A binder for this site must solve a mixed chemical problem: covering exposed aromatic and aliphatic side chains while accommodating the charged groups beside them. The target is an antitoxin SocA-like Panacea domain-containing protein from Actinomycetota, possibly a single domain of it.

Target sequence: MQSLDVANLLITRYGNEIELTNLKLNKLVYFAQAISLRKYGTPLFDDEIQAWDYGPVEPKVYYAFNQFGSGVIRRPQGDVTIPSDLATNVIRDVMESFGKLTAFDLVRLSHRDGSAWKSVYVRKANKPITPEVIIKSRDGEVKGIMEETLALGVAQVNRKWPNAMRMLENS

Starting minibinder, 82 residues: SKKKEFLEYFDETYKFFKKHKDFALEFLDDYGDNNEDARKVGLSAISYIDKQLFEIFSELFKKLFGDDGDDDERDKFLKDFF

A model of the two together, with the target as the first chain:
């Protein structure tokens, strides 16, 4: 399957539940590939990932959705494929782990120490990020990262804040 | 006491959002002028954080002063954080 097929599956399966912009979609496609390589031992697609200023990008996906600018993507671009069992598992996994994160969180994770992007990135060079580099990286790991993301912190505040306000009223 | 526990939680919450706002400002400084997508991501993060903080402080003010507070006290309270 191609990288664009992954993007279209994410849009058709999750686009009504989560706002997908070009930037967020591209990061989820990247982390889908990272999960496929590291957890399932095989690439989800053979399309080249490149190290851009704001993280890993698959350029075909980026340009396919350029028409939406920075806005919410409303529909897939081209034909929507029937996913393999691998693609179904990977798409479920990437959305469970990364789907609720903000685009900002995903960019920050892609830039962290031990990321594939950080090991390759040279300003304006758009260097390829190879499967081997991804496999050796921390990308796709979910353990310990959720404590430092904006999305998790907001969820924690929303969960705890009503009880905190009750403590204030009872003091 | 419960008041002390609330103040500790409030402080942790404020510091958490301040830390992420500082990261977003740094991201904008590093990448925002050279990439429209990066600029929009950073600005969107700041707007989102400011909205969360505004809602928290407004709810807190209402609980502290809602029945007996006046508009001037509310405005002064909110100005210290926005």
């Amino acid at each position: 399957m191609q990288s664009l097929d992954v993007a279209n599956l994410l849009i058709t399966r999750y686009g009504n539940e989560i706002e997908l912009t070009n930037l967020k979609l591209n990061k989820l496609v990247y982390f889908a590939q990272a999960i496929s390589l590291r957890k399932y031992g095989t690439p989800l697609f053979d399309d080249e990932i490149q190290a851009w200023d704001y993280g890993p990008v698959e350029p075909k996906v980026y340009y396919a959705f350029n028409q939406f600018g920075s806005g919410v993507i409303r529909r897939p671009q081209g034909d929507v494929t029937i996913p393999s069992d691998l693609a179904t598992n990977v798409i479920r996994d990437v959305m469970e782990s990364f789907g609720k994160l903000t685009a900002f969180d995903l960019v920050r994770l892609s830039h962290r120490d031990g990321s594939a992007w950080k090991s390759v990135y040279v300003r304006k060079a758009n260097k390829p990020i190879t499967p081997e580099v991804i496999i050796k990286s921390r990308d796709g790991e979910v353990k310990g990262i959720m404590e430092e993301t904006l999305a998790l912190g907001v969820a924690q505040v929303n969960r705890k804040w009503p009880n905190a306000m009750r403590m204030l009223e009872n003091s | 006491s419960k008041k002390k526990e609330f103040l500790e939680y409030f402080d942790e919450t404020y510091k958490f959002f301040k830390k992420h706002k500082d990261f977003a400002l740094e991201f904008l400084d590093d990448y925002g002028d050279n990439n429209e997508d990066a600029r929009k991501v950073g600005l969107s993060a700041i707007s989102y954080i400011d909205k969360q903080l505004f809602e928290i402080f407004s709810e807190l003010f209402k609980k502290l002063f809602g029945d007996d507070g006046d508009d001037d006290e509310r405005d002064k309270f909110l100005k210290d954080f926005f």

All structures and binding effects here are computed, not measured, and may be mistaken. Every substitution is in the binder, whose two helices face the target. Each mutant is compared with the parent, the best design so far.

## Mutant 1

With Thr13→Gln and Val41→Ala, the binder is predicted to grip the target worse. In the parent, Thr13 touches target Val157, and Val41 rests against target Leu23, Ala103 and Phe104. The mutant has no reliable pose, so neither substitution can be singled out.

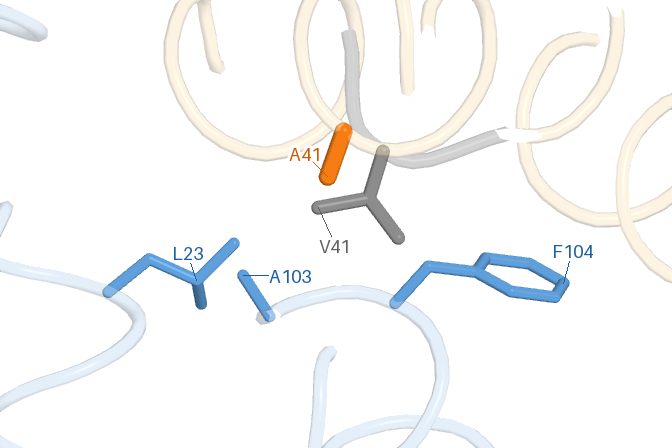
Val41→Ala near target Leu23, Ala103 and Phe104, with the old side chain gray, the new one orange and target residues blue. In every panel, a dashed line is a polar contact in that particular model; some don't hold up in repeat predictions, and the text doesn't count them.

## Mutant 2

Grafting Thr13→Ile and Phe23→Glu onto the parent greatly improves its predicted grip. Ile13 keeps the contact with target Val157 and also reaches Trp161. Glu23 trades packing against target Phe104 and Arg108 for a salt bridge to that arginine. Both plausibly help, matching hydrocarbon to hydrocarbon and charge to countercharge. This mutant becomes the parent.

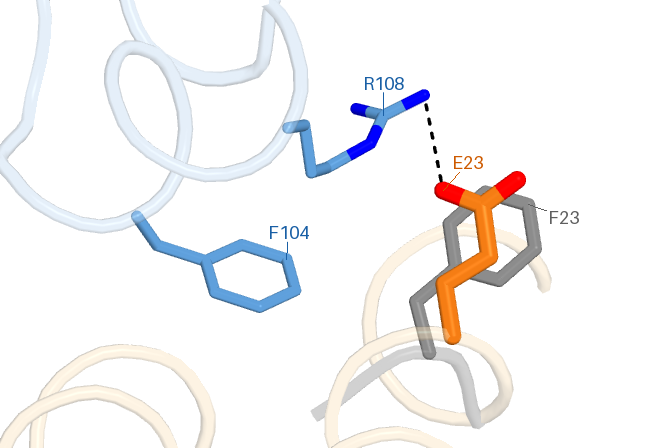
Phe23→Glu near target Phe104 and Arg108.

## Mutant 3

My guess is that Phe16→Tyr with Phe27→Asp weakens binding greatly. The parent's Phe16 covers target Leu150 and Gly153, and Phe27 covers target Tyr54, Phe104 and Val107. Burying a hydroxyl or carboxylate there is probably costly, though the mutant's placement is too uncertain to tell.

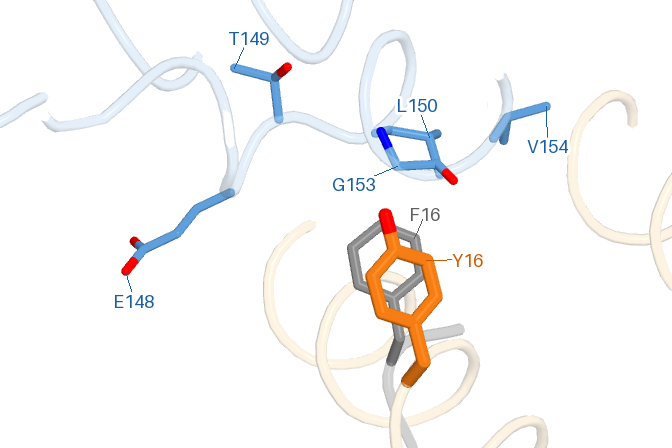
Phe16→Tyr, laid onto the parent's pose, near target Leu150, Gly153 and Val154.

## Mutant 4

Following Asp30→Leu and Tyr48→Asp, the binder is expected to bind far more weakly. Position 30 loses its backbone hydrogen bond to target Arg123. Tyr48 lies against target Leu150 and Val154, whereas the short, charged Asp48 makes no lasting contact, probably leaving that greasy patch uncovered.

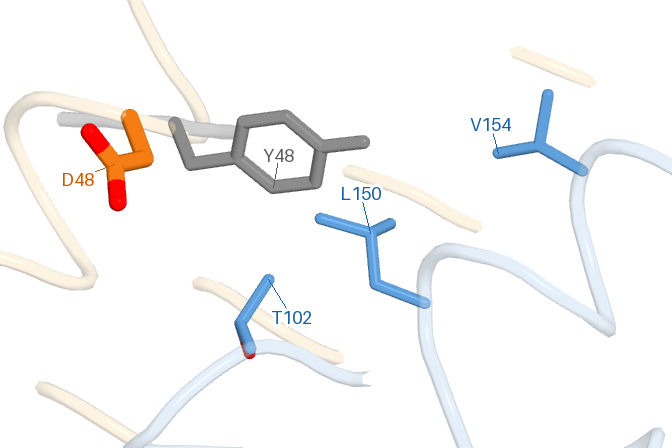
Tyr48→Asp near target Leu150 and Val154.

## Mutant 5

If Phe17→Met and Val41→Leu are introduced, the predicted verdict is severe impairment. Met17 keeps target Val154 but loses Leu150. Leu41 adds target Ala103 and Val107 to its contacts with Leu23 and Phe104. More contact need not mean better fit: the leucine may crowd, or the lost ring may matter more.

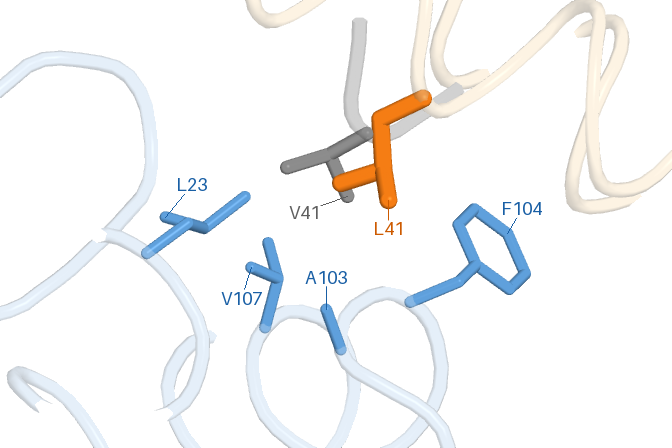
Val41→Leu near target Leu23, Ala103, Phe104 and Val107.

## Mutant 6

With Ala45→Val and Glu59→Trp, the modelled grip is far worse. In the parent, Ala45 sits against target Phe104 and Glu59 hydrogen-bonds to target Trp161. No dependable pose emerges; added bulk and the missing hydrogen-bond acceptor are both suspects.

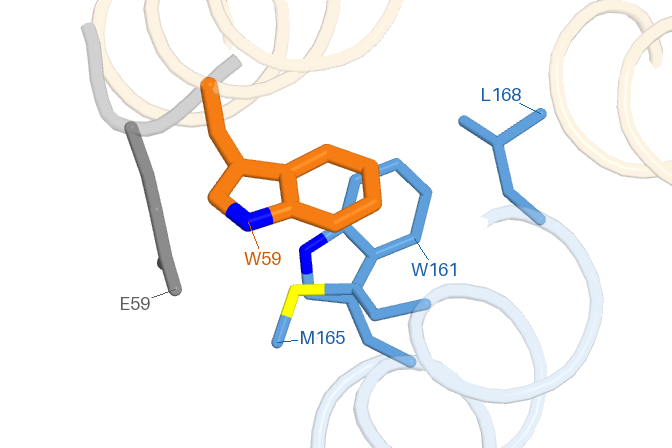
Glu59→Trp near target Trp161, Met165 and Leu168.

## Mutant 7

Grafting Phe6→Tyr and Glu23→Ile onto the parent sharply loosens its computed grip. Tyr6 still meets target Trp161 and Ala164 but exchanges Leu168 for Met165. Ile23 lies against target Phe104 and Arg108 without pairing the charge. The lost salt bridge is a plausible cost, as is a hydroxyl among nonpolar neighbors.

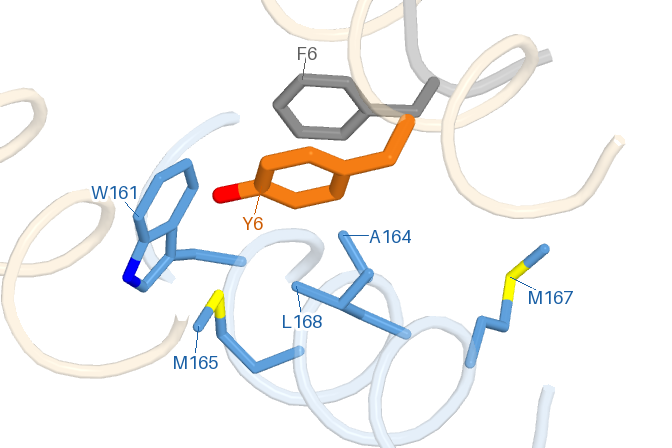
Phe6→Tyr near target Trp161, Ala164, Met165 and Leu168.

## Mutant 8

I expect Phe6→Leu, Tyr9→Glu and His20→Gln together to weaken binding. Leu6 retains the ring's partners and adds target Met165. Position 9 moves from target Lys160 and Ala164 to Trp161 and Ala164, forming no salt bridge. Gln20 preserves histidine's hydrogen bonds. These contacts do not clearly explain the loss.

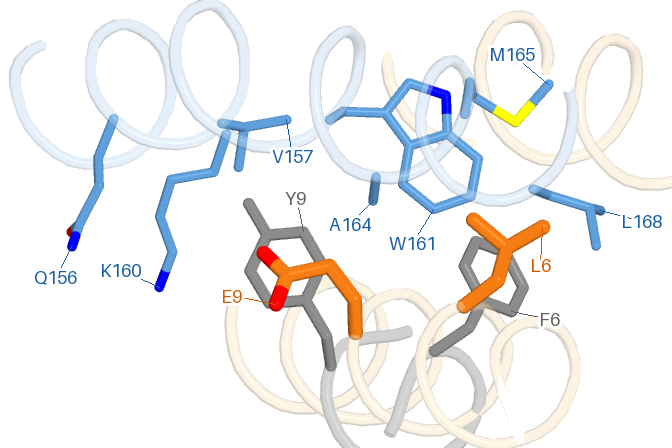
Phe6→Leu and Tyr9→Glu near target Lys160, Trp161, Ala164 and Leu168.

## Mutant 9

Following His20→Gln and Glu59→Asp, the binder is predicted to bind more strongly. Gln20 keeps the hydrogen bonds to target Arg108 and the Glu148 backbone, while Asp59 keeps the one to target Trp161. Binder Lys19 also no longer sits near the like-charged Arg108, but that happens in mutants 4, 7 and 8 too, so the gain lacks a clear explanation. Both substitutions are carried forward.

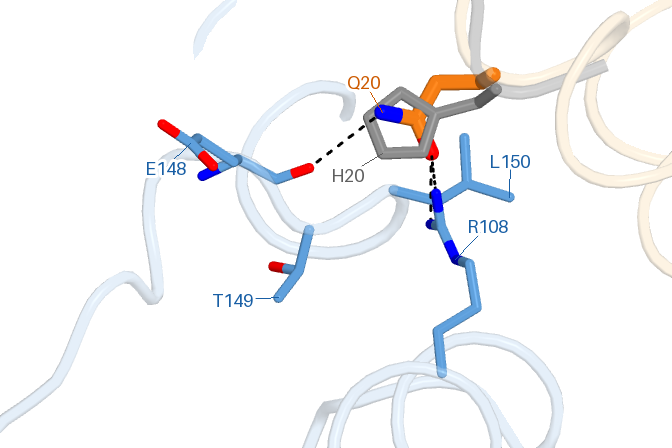
His20→Gln near target Arg108, Glu148, Thr149 and Leu150.

## Mutant 10

If Lys3→Leu, Ala24→Val and Tyr31→Phe are introduced, the computed verdict is essentially no change. Position 3 only grazes the target's C-terminal end either way, and Val24 touches target Phe104 as alanine does. Phe31 keeps target Asp53 and His111 and adds Tyr121. These positions seem tolerant, unless the effects cancel. The parent stays.

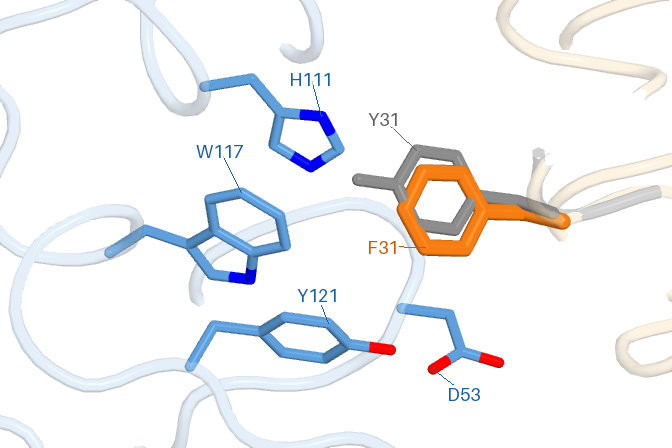
Tyr31→Phe near target Asp53, His111 and Tyr121.

## Mutant 11

With Tyr9→Glu, Ala38→Met and Val41→Ala, the binder is predicted to grip better. Unlike in mutant 8, Glu9 forms a salt bridge with target Lys160. Ala38 only brushes target Tyr54, but Met38 spans Leu23, Tyr54 and Val107, while Ala41 retreats to target Ala103 alone. Methionine may make up for the packing that valine gives up, a compensation absent from mutant 1. All three substitutions enter the parent.

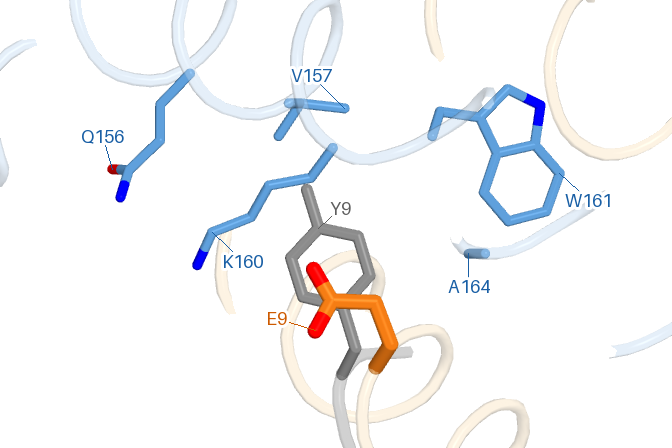
Tyr9→Glu near target Lys160, Trp161 and Ala164.

## Mutant 12

Grafting Phe6→Tyr and Lys40→His onto the parent greatly loosens its predicted grip. Tyr6 gives up target Ala164 and Leu168 and scarcely reaches Trp161, and the nearby Glu9 salt bridge disappears. His40 loses lysine's hydrogen bond to the target Ser70 backbone. Tyr6 again accompanies a large loss, suggesting that its hydroxyl is unwelcome.

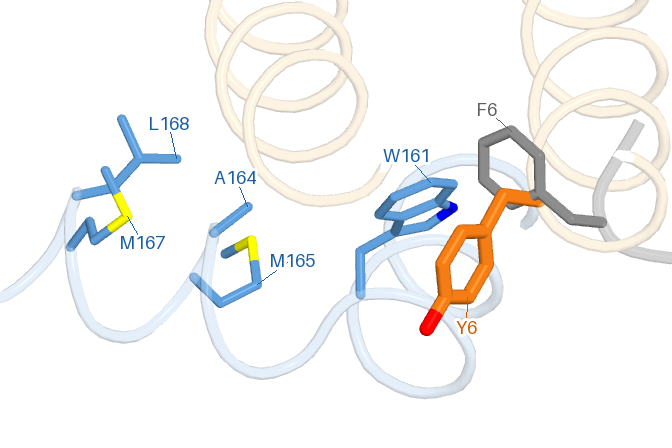
Phe6→Tyr near target Trp161, Ala164 and Leu168.

## Mutant 13

My guess is that Phe16→Asp with Ala41→Phe weakens binding severely. A charge replaces the ring covering target Leu150 and Gly153, and a ring replaces the methyl facing target Ala103. Either could disrupt packing, but the model finds no convincing arrangement to inspect.

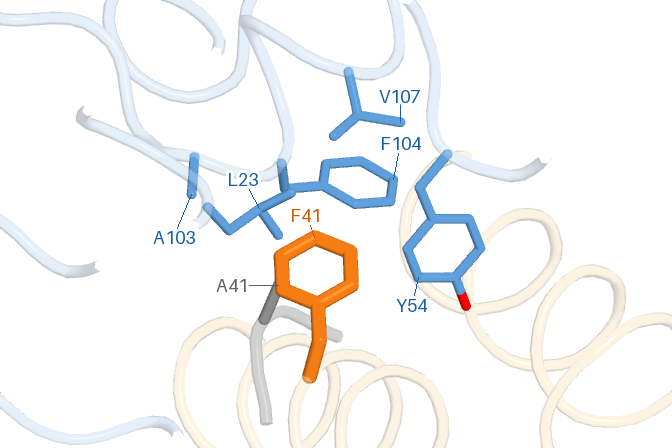
Ala41→Phe near target Leu23, Ala103, Phe104 and Val107.

## Mutant 14

Following Tyr31→Met and Ala41→Met, the binder is expected to bind much more weakly. The parent's Tyr31 contacts target Tyr54 and hydrogen-bonds to His111, a bond methionine is poorly suited to replace. Met41 may crowd target Ala103. With the pose unresolved, both explanations remain tentative.

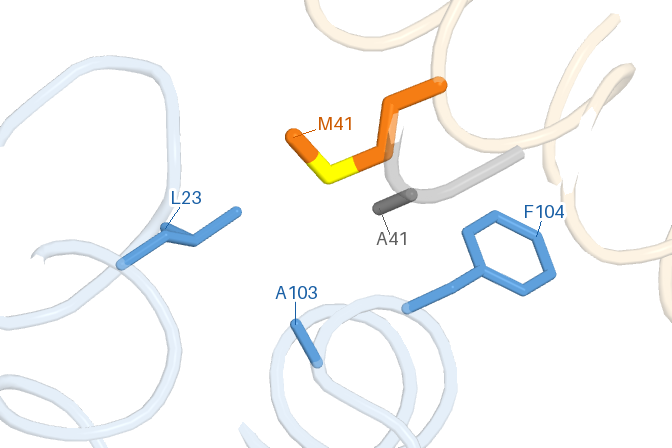
Ala41→Met near target Leu23, Ala103 and Phe104.

## Mutant 15

If Gln20→Leu and Leu60→Gln are introduced, the modelled verdict is major impairment. Leu20 still touches target Leu150 but cannot hydrogen-bond to Arg108 or the Glu148 backbone, probably leaving those groups poorly satisfied. Position 60 shifts from skimming target Met165 and Leu168 to touching Trp161, and binder Phe6 and Glu9 lose contacts.

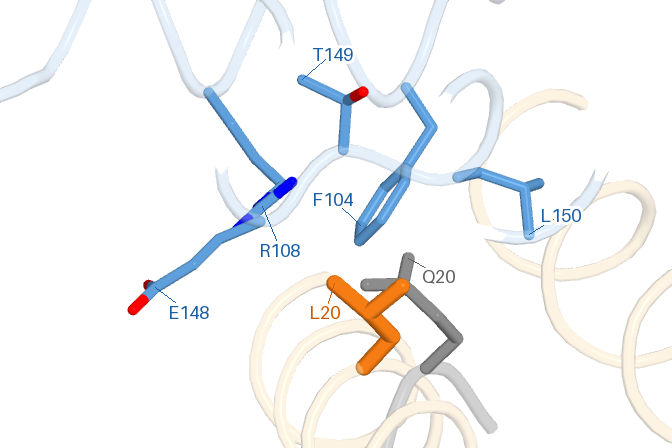
Gln20→Leu near target Arg108, Glu148 and Leu150.

## Mutant 16

With Met38→Leu and Tyr48→Gln, the computed grip is worse. Leu38 keeps methionine's partners, although binder Tyr31 and Asn34 lose target Tyr54. Gln48 holds target Leu150 but releases Val154. As in mutant 4, a smaller polar side chain seems a poor replacement for this ring.

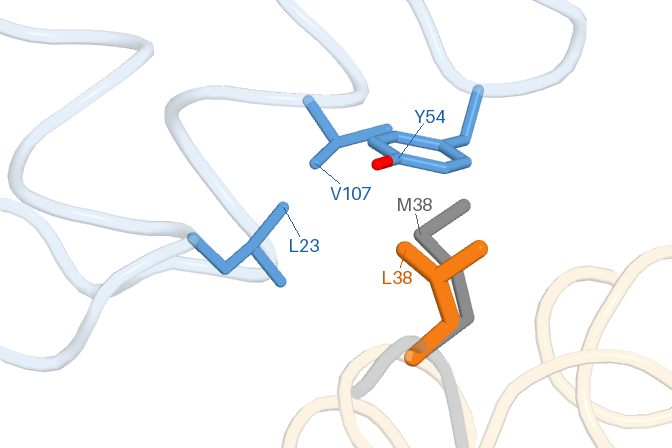
Met38→Leu near target Leu23, Tyr54 and Val107.

## Mutant 17

Grafting Glu9→Asn and Gln52→Met onto the parent loosens its predicted grip. Neutral Asn9 forfeits the salt bridge to target Lys160. Met52 extends from target Val154 to Val157, but this extra packing apparently does not compensate.

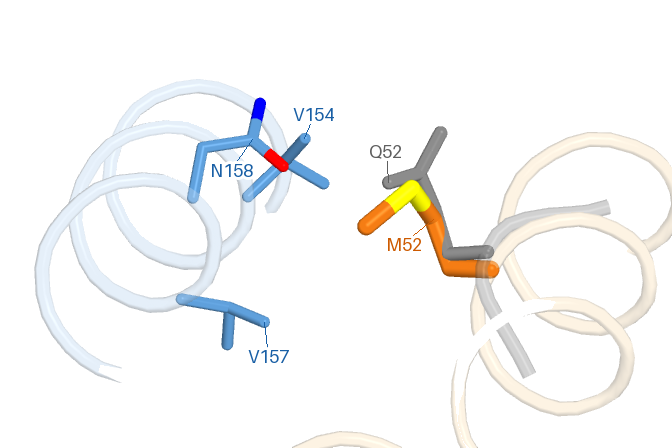
Gln52→Met near target Val154, Val157 and Asn158.

## What the target wants

The best design is mutant 11, predicted to bind far better than the start, with a confidently modelled interface. It carries Tyr9→Glu, Thr13→Ile, His20→Gln, Phe23→Glu, Ala38→Met, Val41→Ala and Glu59→Asp.

Final sequence: SKKKEFLEEFDEIYKFFKKQKDEALEFLDDYGDNNEDMRKAGLSAISYIDKQLFEIFSDLFKKLFGDDGDDDERDKFLKDFF

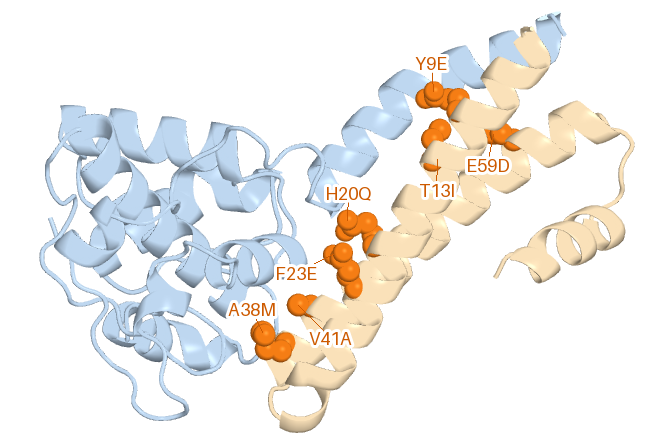
The final complex, with the target pale blue, the binder pale orange and side chains that differ from the start as orange spheres.

No substitution is tested alone, so individual roles are inferences. The predictions favor a hydrophobic spine: binder Phe6 and Ile13 around target Trp161; Phe16, Phe17 and Tyr48 along the target helix bearing Leu150 and Val154; and Phe27 and Met38 over target Val107. They also favor a ring at binder position 31, by target His111, and small side chains at 41 and 45, facing target Ala103 and Phe104.

Around that spine, the predictions favor matched polar partners: binder Glu23 and Gln20 for target Arg108, Glu9 for target Lys160, and Asp59 for the ring NH of target Trp161. They disfavor tyrosine at binder position 6, polar replacements at 16, 27 and 48, extra bulk at 41, and hydrophobic replacements that remove the hydrogen bonds or salt bridge at 20, 23 and 59.